The antibody Fv described here covered a mostly helical surface of a TubC N-terminal docking domain-containing protein from Burkholderiaceae, where hydrophobic side chains lie among charged and polar ones. All structures and binding outcomes below were computed, and none was measured.

Target sequence: MTPLEIWIECRRSGITLIVDGDRFTWRGPQDAADRLLPAMRANRVALRECARELNGLPIEDGPFLPWGPYMTPELVKQWQRELYDAVTELARLERWPDEFYDHVVLCIERQPLSTLRPDLTHFTERLAAARASIKAENRNEQH

Starting Fv: VH: QVQLKQSGPGLVQPSQSLSITCTVSGFSLTDNVVHWVRQSPGKGLEWLGVIFEDDKTRYNTPFTSRLSINKDNSKSQVFFKMNSLQSNDTAIYYCARGGPLSFPAMDYWGQGTLVTVSA VL: DILLTQSPVILSVSPGERVSFSCRASQSIYTNLHWYQQRTNGSPRLLIKYATFLESGIPSRFSGSGSGTDFTLSINSVESEDIADYYCQQGNKFPFTFGAGTKLELK

In silico complex, binder last:
């Protein structure tokens, strides 16, 4: 499970993730916690950062998410899908080596939530530039 | 705070091996790639290779027969080894992190290791 | 291998002037062009990735433009701390390659 999938499942199961500095704890139904605890332990550091962002706390090395507490699991998954789709199309247009594409897709699954929206902007701008470059080449070829 | 700290010998005899250890902090080697680049007066900046999170490597063609990059994720260490050094291998050797989704761009660099191959 | 040609070799300017650095690729690299600053005795420092994206902590007086084969790094008002060597690097195809650099110096 990815850190974001774990966070979504915790929220759906009534588990609240609590971050206090480097401390990371949880509150909620014990049966749900027992089920999810192996995944939470395996991803402790990344899940703590994910929870910090979604609590609307500033993060030192990333963008500030003042609306983090208002985000829904559905909106986050939508942005993740949009980023995956933008990356996949860009990889096709720019003819990325398989290693490039495989690495970037892995990073989408593991990235901090705070970087998700900036990265979507970044890849959307690159995709627009790649499409414009191809269109200009096609016009030149037809002359 | 992202850091890459390099260690290794500065003076090497011809035909010997070079070993440099790059110790990283502030990021995980399970999620990031590490590049190796050297800088010399004659050839400037020269990309040598990269190690991916799954231990796959890519080397610049002239180095494929004598370069080996390995890592230990639990120790946060990347190991650079190059065999059969000659005088034209005298350079500053760097390890550098590839940004997660932008890994061809090298966003943090080690301090460099000056390697002098005696004539 | 993709050749990157930087020009000029040396830029001599007064503080406060606008300067531009040129990098030309031997084939299209789309926007896969990155700019680095290297001060004397320092390691390279990433300024701009993918032609136009300014890295965190880099002053807004730095900007980049271009796509395809022609790329430009600009400083809109040079400061004394900007005295350094500047390199472009392509990440479109292995092996990654660097330009020979442009030296920025004060008059």
């Amino acid at each position: 499970m990815t850190p974001l999938e774990i966070w979504i499942e915790c929220r759906r199961s009534g588990i609240t993730l609590i971050v206090d500095g480097d401390r990371f704890t949880w509150r909620g139904p014990q049966d749900a916690a027992d089920r999810l605890l192996p995944a939470m332990r395996a991803n402790r550091v990344a899940l703590r950062e994910c929870a910090r962002e979604l609590n609307g706390l500033p993060i030192e090395d990333g963008p500030f998410l003042p609306w983090g507490p208002y985000m829904t699991p559905e909106l986050v998954k939508q942005w993740q899908r949009e980023l995956y789709d933008a990356v996949t199309e860009l990889a096709r247009l720019e003819r990325w080596p398989d290693e490039f594409y495989d690495h970037v897709v892995l990073c989408i699954e593991r990235q901090p939530l705070s970087t998700l929206r900036p990265d979507l902007t970044h890849f959307t701008e690159r995709l627009a530039a790649a499409r414009a470059s191809i269109k200009a080449e096609n016009r030149n070829e037809q002359h | 705070q992202v850091q890459l700290k390099q260690s290794g010998p500065g003076l090497v005899q011809p035909s010997q091996s070079l070993s440099i250890t790059c110790t990283v902090s502030g990021f995980s080697l399970t999620d990031n790639v590490v590049h190796w680049v050297r800088q010399s007066p004659g050839k400037g900046l020269e990309w040598l290779g990269v190690i991916f999170e799954d231990d796959k490597t890519r080397y610049n063609t002239p180095f494929t027969s004598r370069l080996s990059i390995n890592k230990d994720n639990s120790k946060s260490q990347v190991f650079f080894k190059m065999n059969s050094l000659q005088s034209n291998d005298t350079a500053i050797y760097y390890c550098a992190r590839g940004g997660p989704l932008s890994f061809p761009a090298m966003d943090y660099w080690g301090q460099g290791t000056l390697v002098t191959v005696s004539a | 291998d993709i050749l990157l040609t930087q020009s000029p070799v040396i830029l001599s300017v007064s503080p406060g002037e606008r300067v531009s650095f040129s990098c030309r690729a031997s084939q299209s690299i789309y926007t896969n062009l990155h700019w680095y600053q290297q001060r004397t005795n320092g390691s390279p420092r990433l300024l701009i990735k993918y032609a136009t994206f300014l890295e965190s902590g880099i002053p807004s007086r730095f900007s980049g433009s271009g796509s395809g084969t022609d790329f430009t790094l600009s400083i809109n008002s040079v400061e004394s701390e900007d005295i350094a060597d500047y390199y472009c690097q392509q990440g479109n195809k292995f092996p990654f390659t660097f330009g020979a650099g442009t030296k920025l110096e004060l008059k």

Residues are numbered sequentially along each chain, not by an antibody numbering scheme. The starting Fv served as the current lead until a design improved on it.

The first design made the heavy-chain edit L101Q in CDR-H3, where leucine had packed against target L83, V104, C107, Q111, D119 and F123. The result was a large predicted loss. No reliable binding pose emerged, so the new contacts were unknown, but a polar amide probably suited this largely hydrophobic pocket poorly.

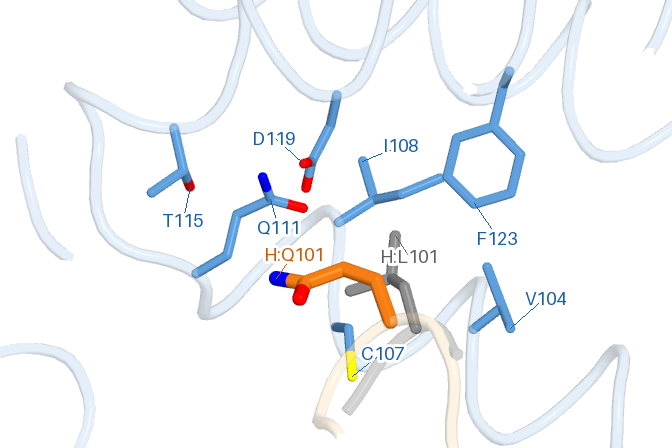
Heavy-chain L101Q is shown with the old side chain in gray, the new one in orange, and target residues including V104, C107 and F123 in blue. In every panel, a dashed line is a polar contact in that particular model; some don't hold up in repeat predictions, and the text doesn't count them.

In CDR-H2, heavy-chain F52N replaced a phenylalanine that rested on target H103. By the model, this design was far less likely to bind. Its pose was also uncertain, though a small polar side chain would plausibly give the histidine ring less surface to lie against.

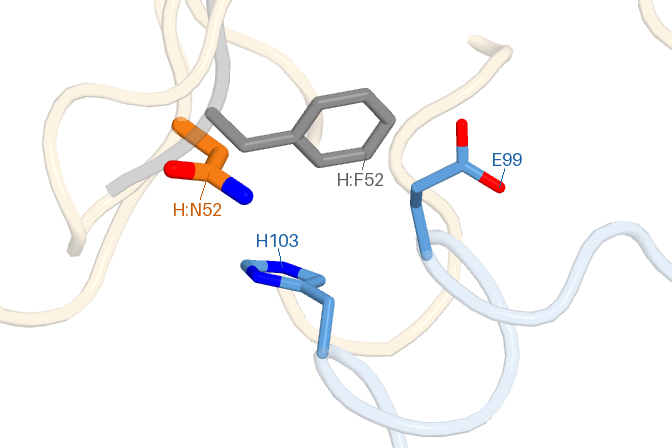
Heavy-chain F52N is shown with target E99 and H103.

Next, heavy-chain F52L/L101R was combined with light-chain F96Y. The old residues had touched target H103, the hydrophobic pocket and target F100, respectively. Together the edits gave a predicted loss. Heavy-chain L52 packed on target E99 instead of H103, while light-chain Y96 stayed on F100. Heavy-chain R101 formed a salt bridge with target D119 and kept C107 and Q111, but let go of L83, V104 and F123. Backbone hydrogen bonds to target H103 and R110 also disappeared. The salt bridge may not have repaid the lost packing, although no edit could be blamed individually.

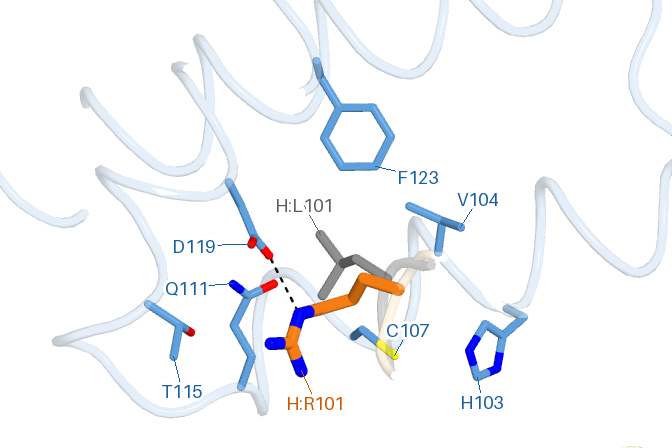
Heavy-chain L101R is shown with target V104, C107, Q111, D119 and F123.

Heavy-chain G99R put a long, positive side chain on a CDR-H3 glycine that had only grazed target H103. The model predicted a gain, and this design became the current lead. The arginine formed a salt bridge with target D119, while heavy-chain P100 and L101 picked up target C107 and I108. Pairing with the acid while leucine still filled the pocket probably outweighed the CDR-H1 contacts lost with target R110 and H103.

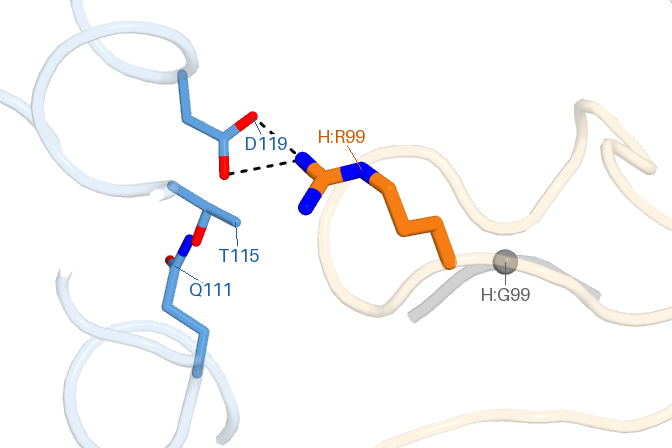
Heavy-chain G99R is shown with target Q111, T115 and D119.

Further along CDR-H3, heavy-chain F103S changed a phenylalanine that packed on target F100 and H103. A large predicted loss followed. Serine still touched target F100 but no longer H103, and light-chain N32 lost its hydrogen bonds to target E94 and R126. The side chain was probably too small to span both target rings.

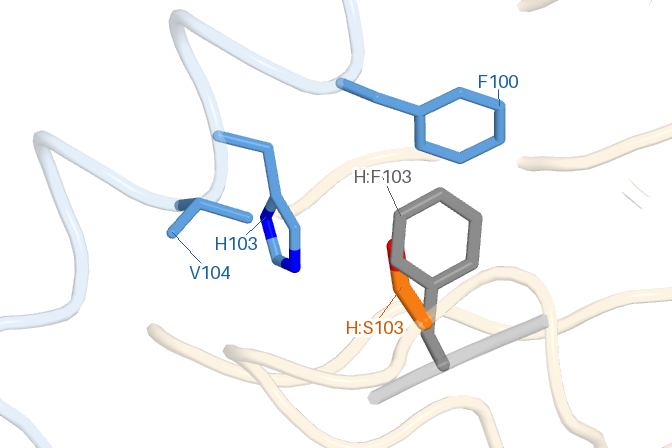
Heavy-chain F103S is shown with target F100, H103 and V104.

Heavy-chain E53D/R99G/L101V altered a glutamate hydrogen-bonded to target H103, the arginine paired with D119, and the pocket leucine. Predicted binding was about unchanged, and the current lead was kept. Aspartate preserved the hydrogen bond, glycine gave up the salt bridge, and valine reached only target V104, D119 and F123. Heavy-chain P100 gained target Q111. A smaller aliphatic residue thus seemed tolerable in this combination, but the contacts did not explain why losing the salt bridge cost so little.

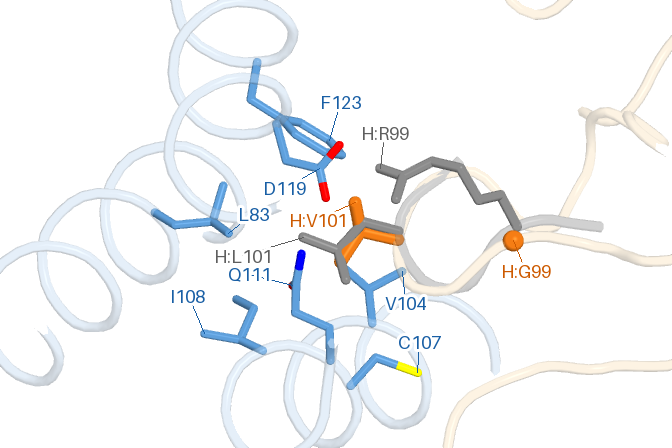
Heavy-chain R99G/L101V is shown with target V104, C107, D119 and F123.

In CDR-H1, heavy-chain D31N neutralized an aspartate that, in the current lead, only brushed target R110. This design was more likely to bind, by the model, and took over as the current lead. Asparagine lay loosely against target R110 and Q111, heavy-chain P100 gained Q111, and the light-chain N32 hydrogen bonds were lost. These shifts offered no clear explanation, though shedding a charge without a firm partner may have helped.

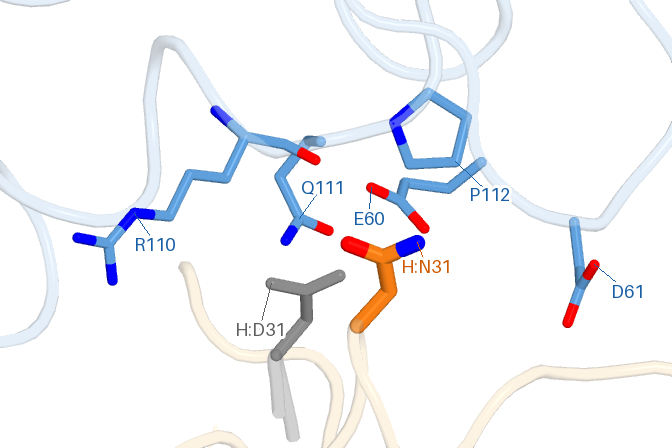
Heavy-chain D31N is shown with target E60, D61, R110, Q111 and P112.

Light-chain Y30V shortened a CDR-L1 tyrosine that packed on target E94. It produced a predicted loss. Valine still reached E94, but heavy-chain P100 slipped off target Q111. The broad ring may have supported this edge of the interface better than a short, branched side chain could.

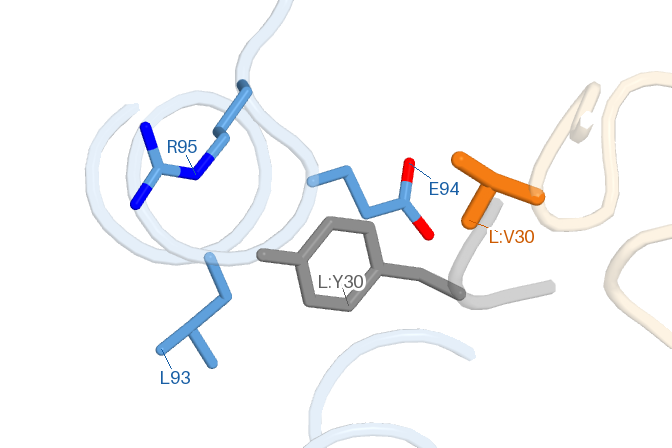
Light-chain Y30V is shown with target L93, E94 and R95.

Heavy-chain L101F placed an aromatic ring where leucine touched target L83, V104, C107, I108, D119 and F123. The predicted loss was large, and the model found no dependable pose. Hydrophobicity alone was apparently not enough, perhaps because a bulky, rigid ring could not fit where an aliphatic chain did.

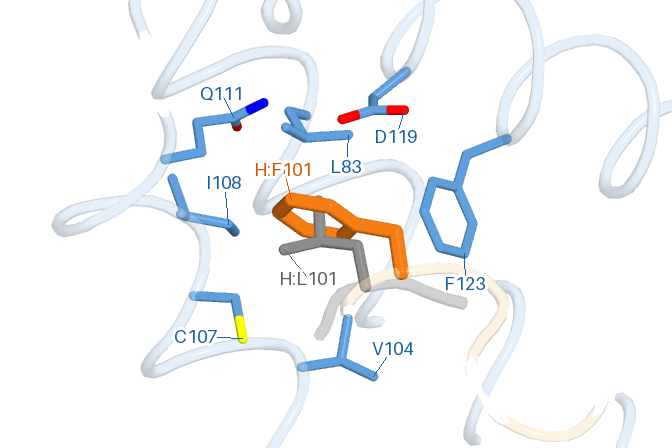
Heavy-chain L101F is shown with target L83, V104, C107, I108 and F123.

Another design joined heavy-chain S102I to light-chain N92R/K93R in CDR-L3. All had been marginal contacts: the serine with target H122, the asparagine with P97 and F100, and the lysine with F100. The combination brought a predicted gain and became the current lead, retaining heavy-chain G99R/D31N. Heavy-chain I102 packed on target F123, and light-chain R92 hydrogen-bonded to the backbone of target E94 and R95. Light-chain R93 stayed peripheral. Added hydrophobic packing and arginine's reach to the backbone were both plausible causes, but no design separated them.

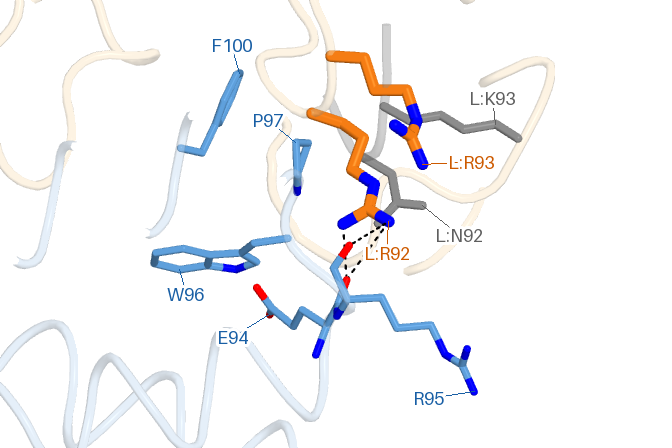
Light-chain N92R/K93R is shown with target E94, R95, W96, P97 and F100.

Heavy-chain F103A cut the phenylalanine lying on target F100 and H103 down to a methyl group. The model rated this design much less likely to bind. Alanine kept only a faint contact with H103, and new hydrogen bonds from heavy-chain N31 to the target R110 backbone and from heavy-chain E53 to target H103 did not compensate. Since serine had fared similarly, the missing ring was a likelier cause than polarity.

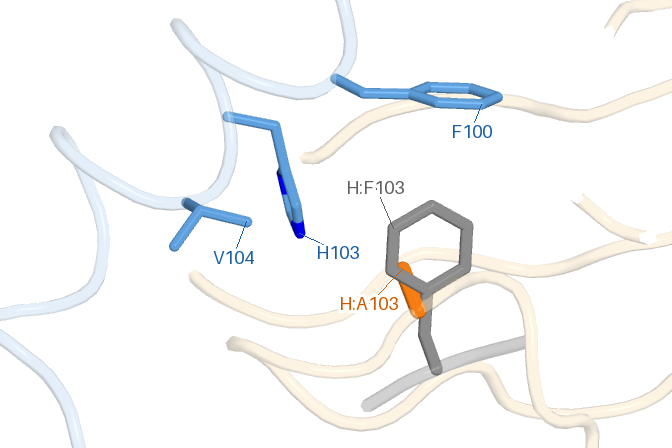
Heavy-chain F103A is shown with target F100, H103 and V104.

Heavy-chain E53M/R99M/P104L replaced a glutamate loosely touching target H103 and C107, the arginine on T115 and D119, and a proline skimming F100. The outcome was a large predicted loss. Heavy-chain M53 packed on target L106 and C107, and heavy-chain L104 on F100, but heavy-chain M99 found no stable partner. The broken salt bridge may have contributed, yet an earlier combination had tolerated its removal. Replacing the loop-stiffening proline or the glutamate could have mattered as much.

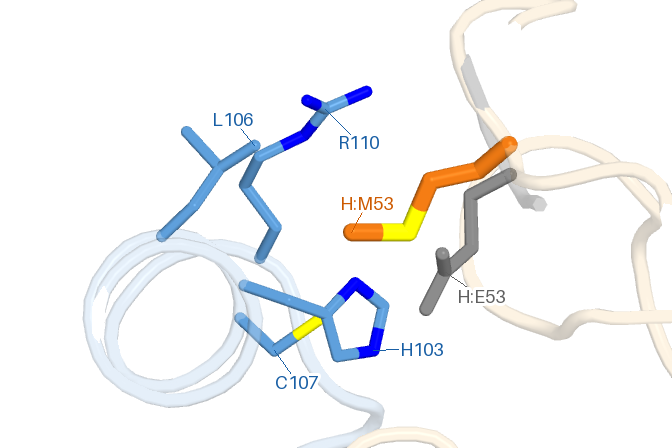
Heavy-chain E53M is shown with target H103, L106, C107 and R110.

Heavy-chain S28R lengthened a CDR-H1 serine that sat against target E49. The model saw essentially no change, so the edit was not kept. Arginine made a salt bridge with E49 but also approached target R52, and attraction and repulsion may have canceled.

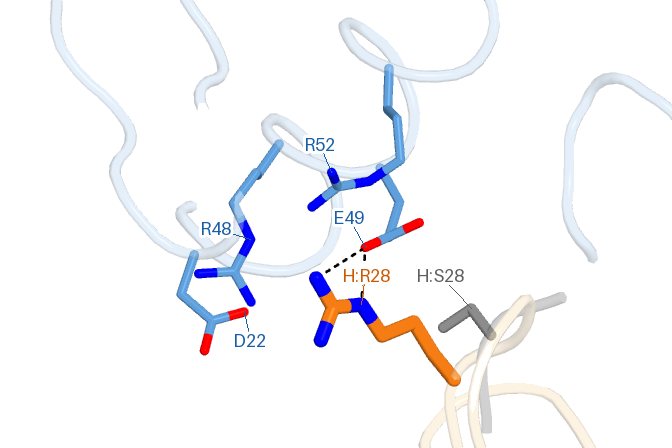
Heavy-chain S28R is shown with target D22, R48, E49 and R52.

Light-chain F94L exchanged a CDR-L3 phenylalanine that packed on target F100. Predicted binding held about level, and the current lead stayed in place. Leucine made the same contact, suggesting that hydrophobic bulk sufficed here without an aromatic ring.

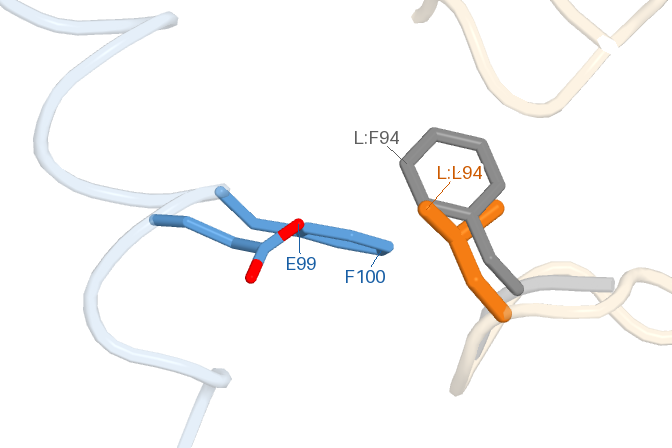
Light-chain F94L is shown with target E99 and F100.

The best design overall carried heavy-chain D31N/G99R/S102I and light-chain N92R/K93R. It showed a large predicted gain over the starting Fv and had a confidently modeled interface.

Final Fv: VH: QVQLKQSGPGLVQPSQSLSITCTVSGFSLTNNVVHWVRQSPGKGLEWLGVIFEDDKTRYNTPFTSRLSINKDNSKSQVFFKMNSLQSNDTAIYYCARGRPLIFPAMDYWGQGTLVTVSA VL: DILLTQSPVILSVSPGERVSFSCRASQSIYTNLHWYQQRTNGSPRLLIKYATFLESGIPSRFSGSGSGTDFTLSINSVESEDIADYYCQQGRRFPFTFGAGTKLELK

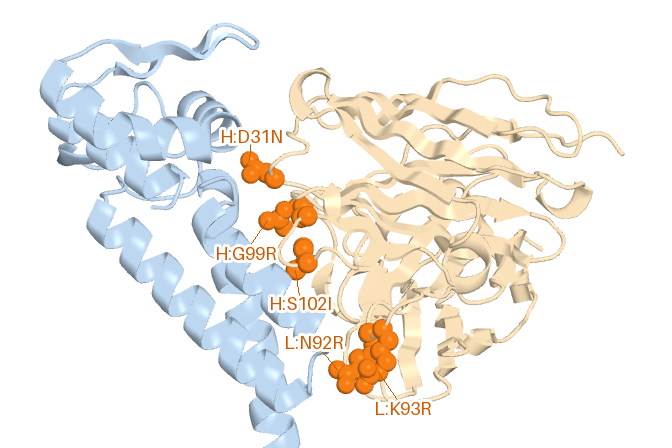
The whole final complex is shown with the target in pale blue, the binder in pale orange, and side chains that differ from the start as orange spheres.

Against this target, the predictions favored a hydrophobic center with well-placed polar contacts around it. The pocket lined by target L83, V104, C107, I108 and F123 suited an aliphatic residue at heavy-chain 101, with leucine the best-supported choice. Target F100 and H103 favored rings at heavy-chain 103 and 52, while light-chain 94 accepted either phenylalanine or leucine. At the edges, the model preferred arginine at heavy-chain 99 beside target D119, neutral asparagine at heavy-chain 31, and tyrosine at light-chain 30 against target E94. Isoleucine at heavy-chain 102 and arginines at light-chain 92 and 93 were favored as a group.

The predictions argued against glutamine or phenylalanine in the pocket, small residues at heavy-chain 103, and asparagine at heavy-chain 52. They also gave no reward for a new salt bridge that brought a like charge close or came at the expense of central packing.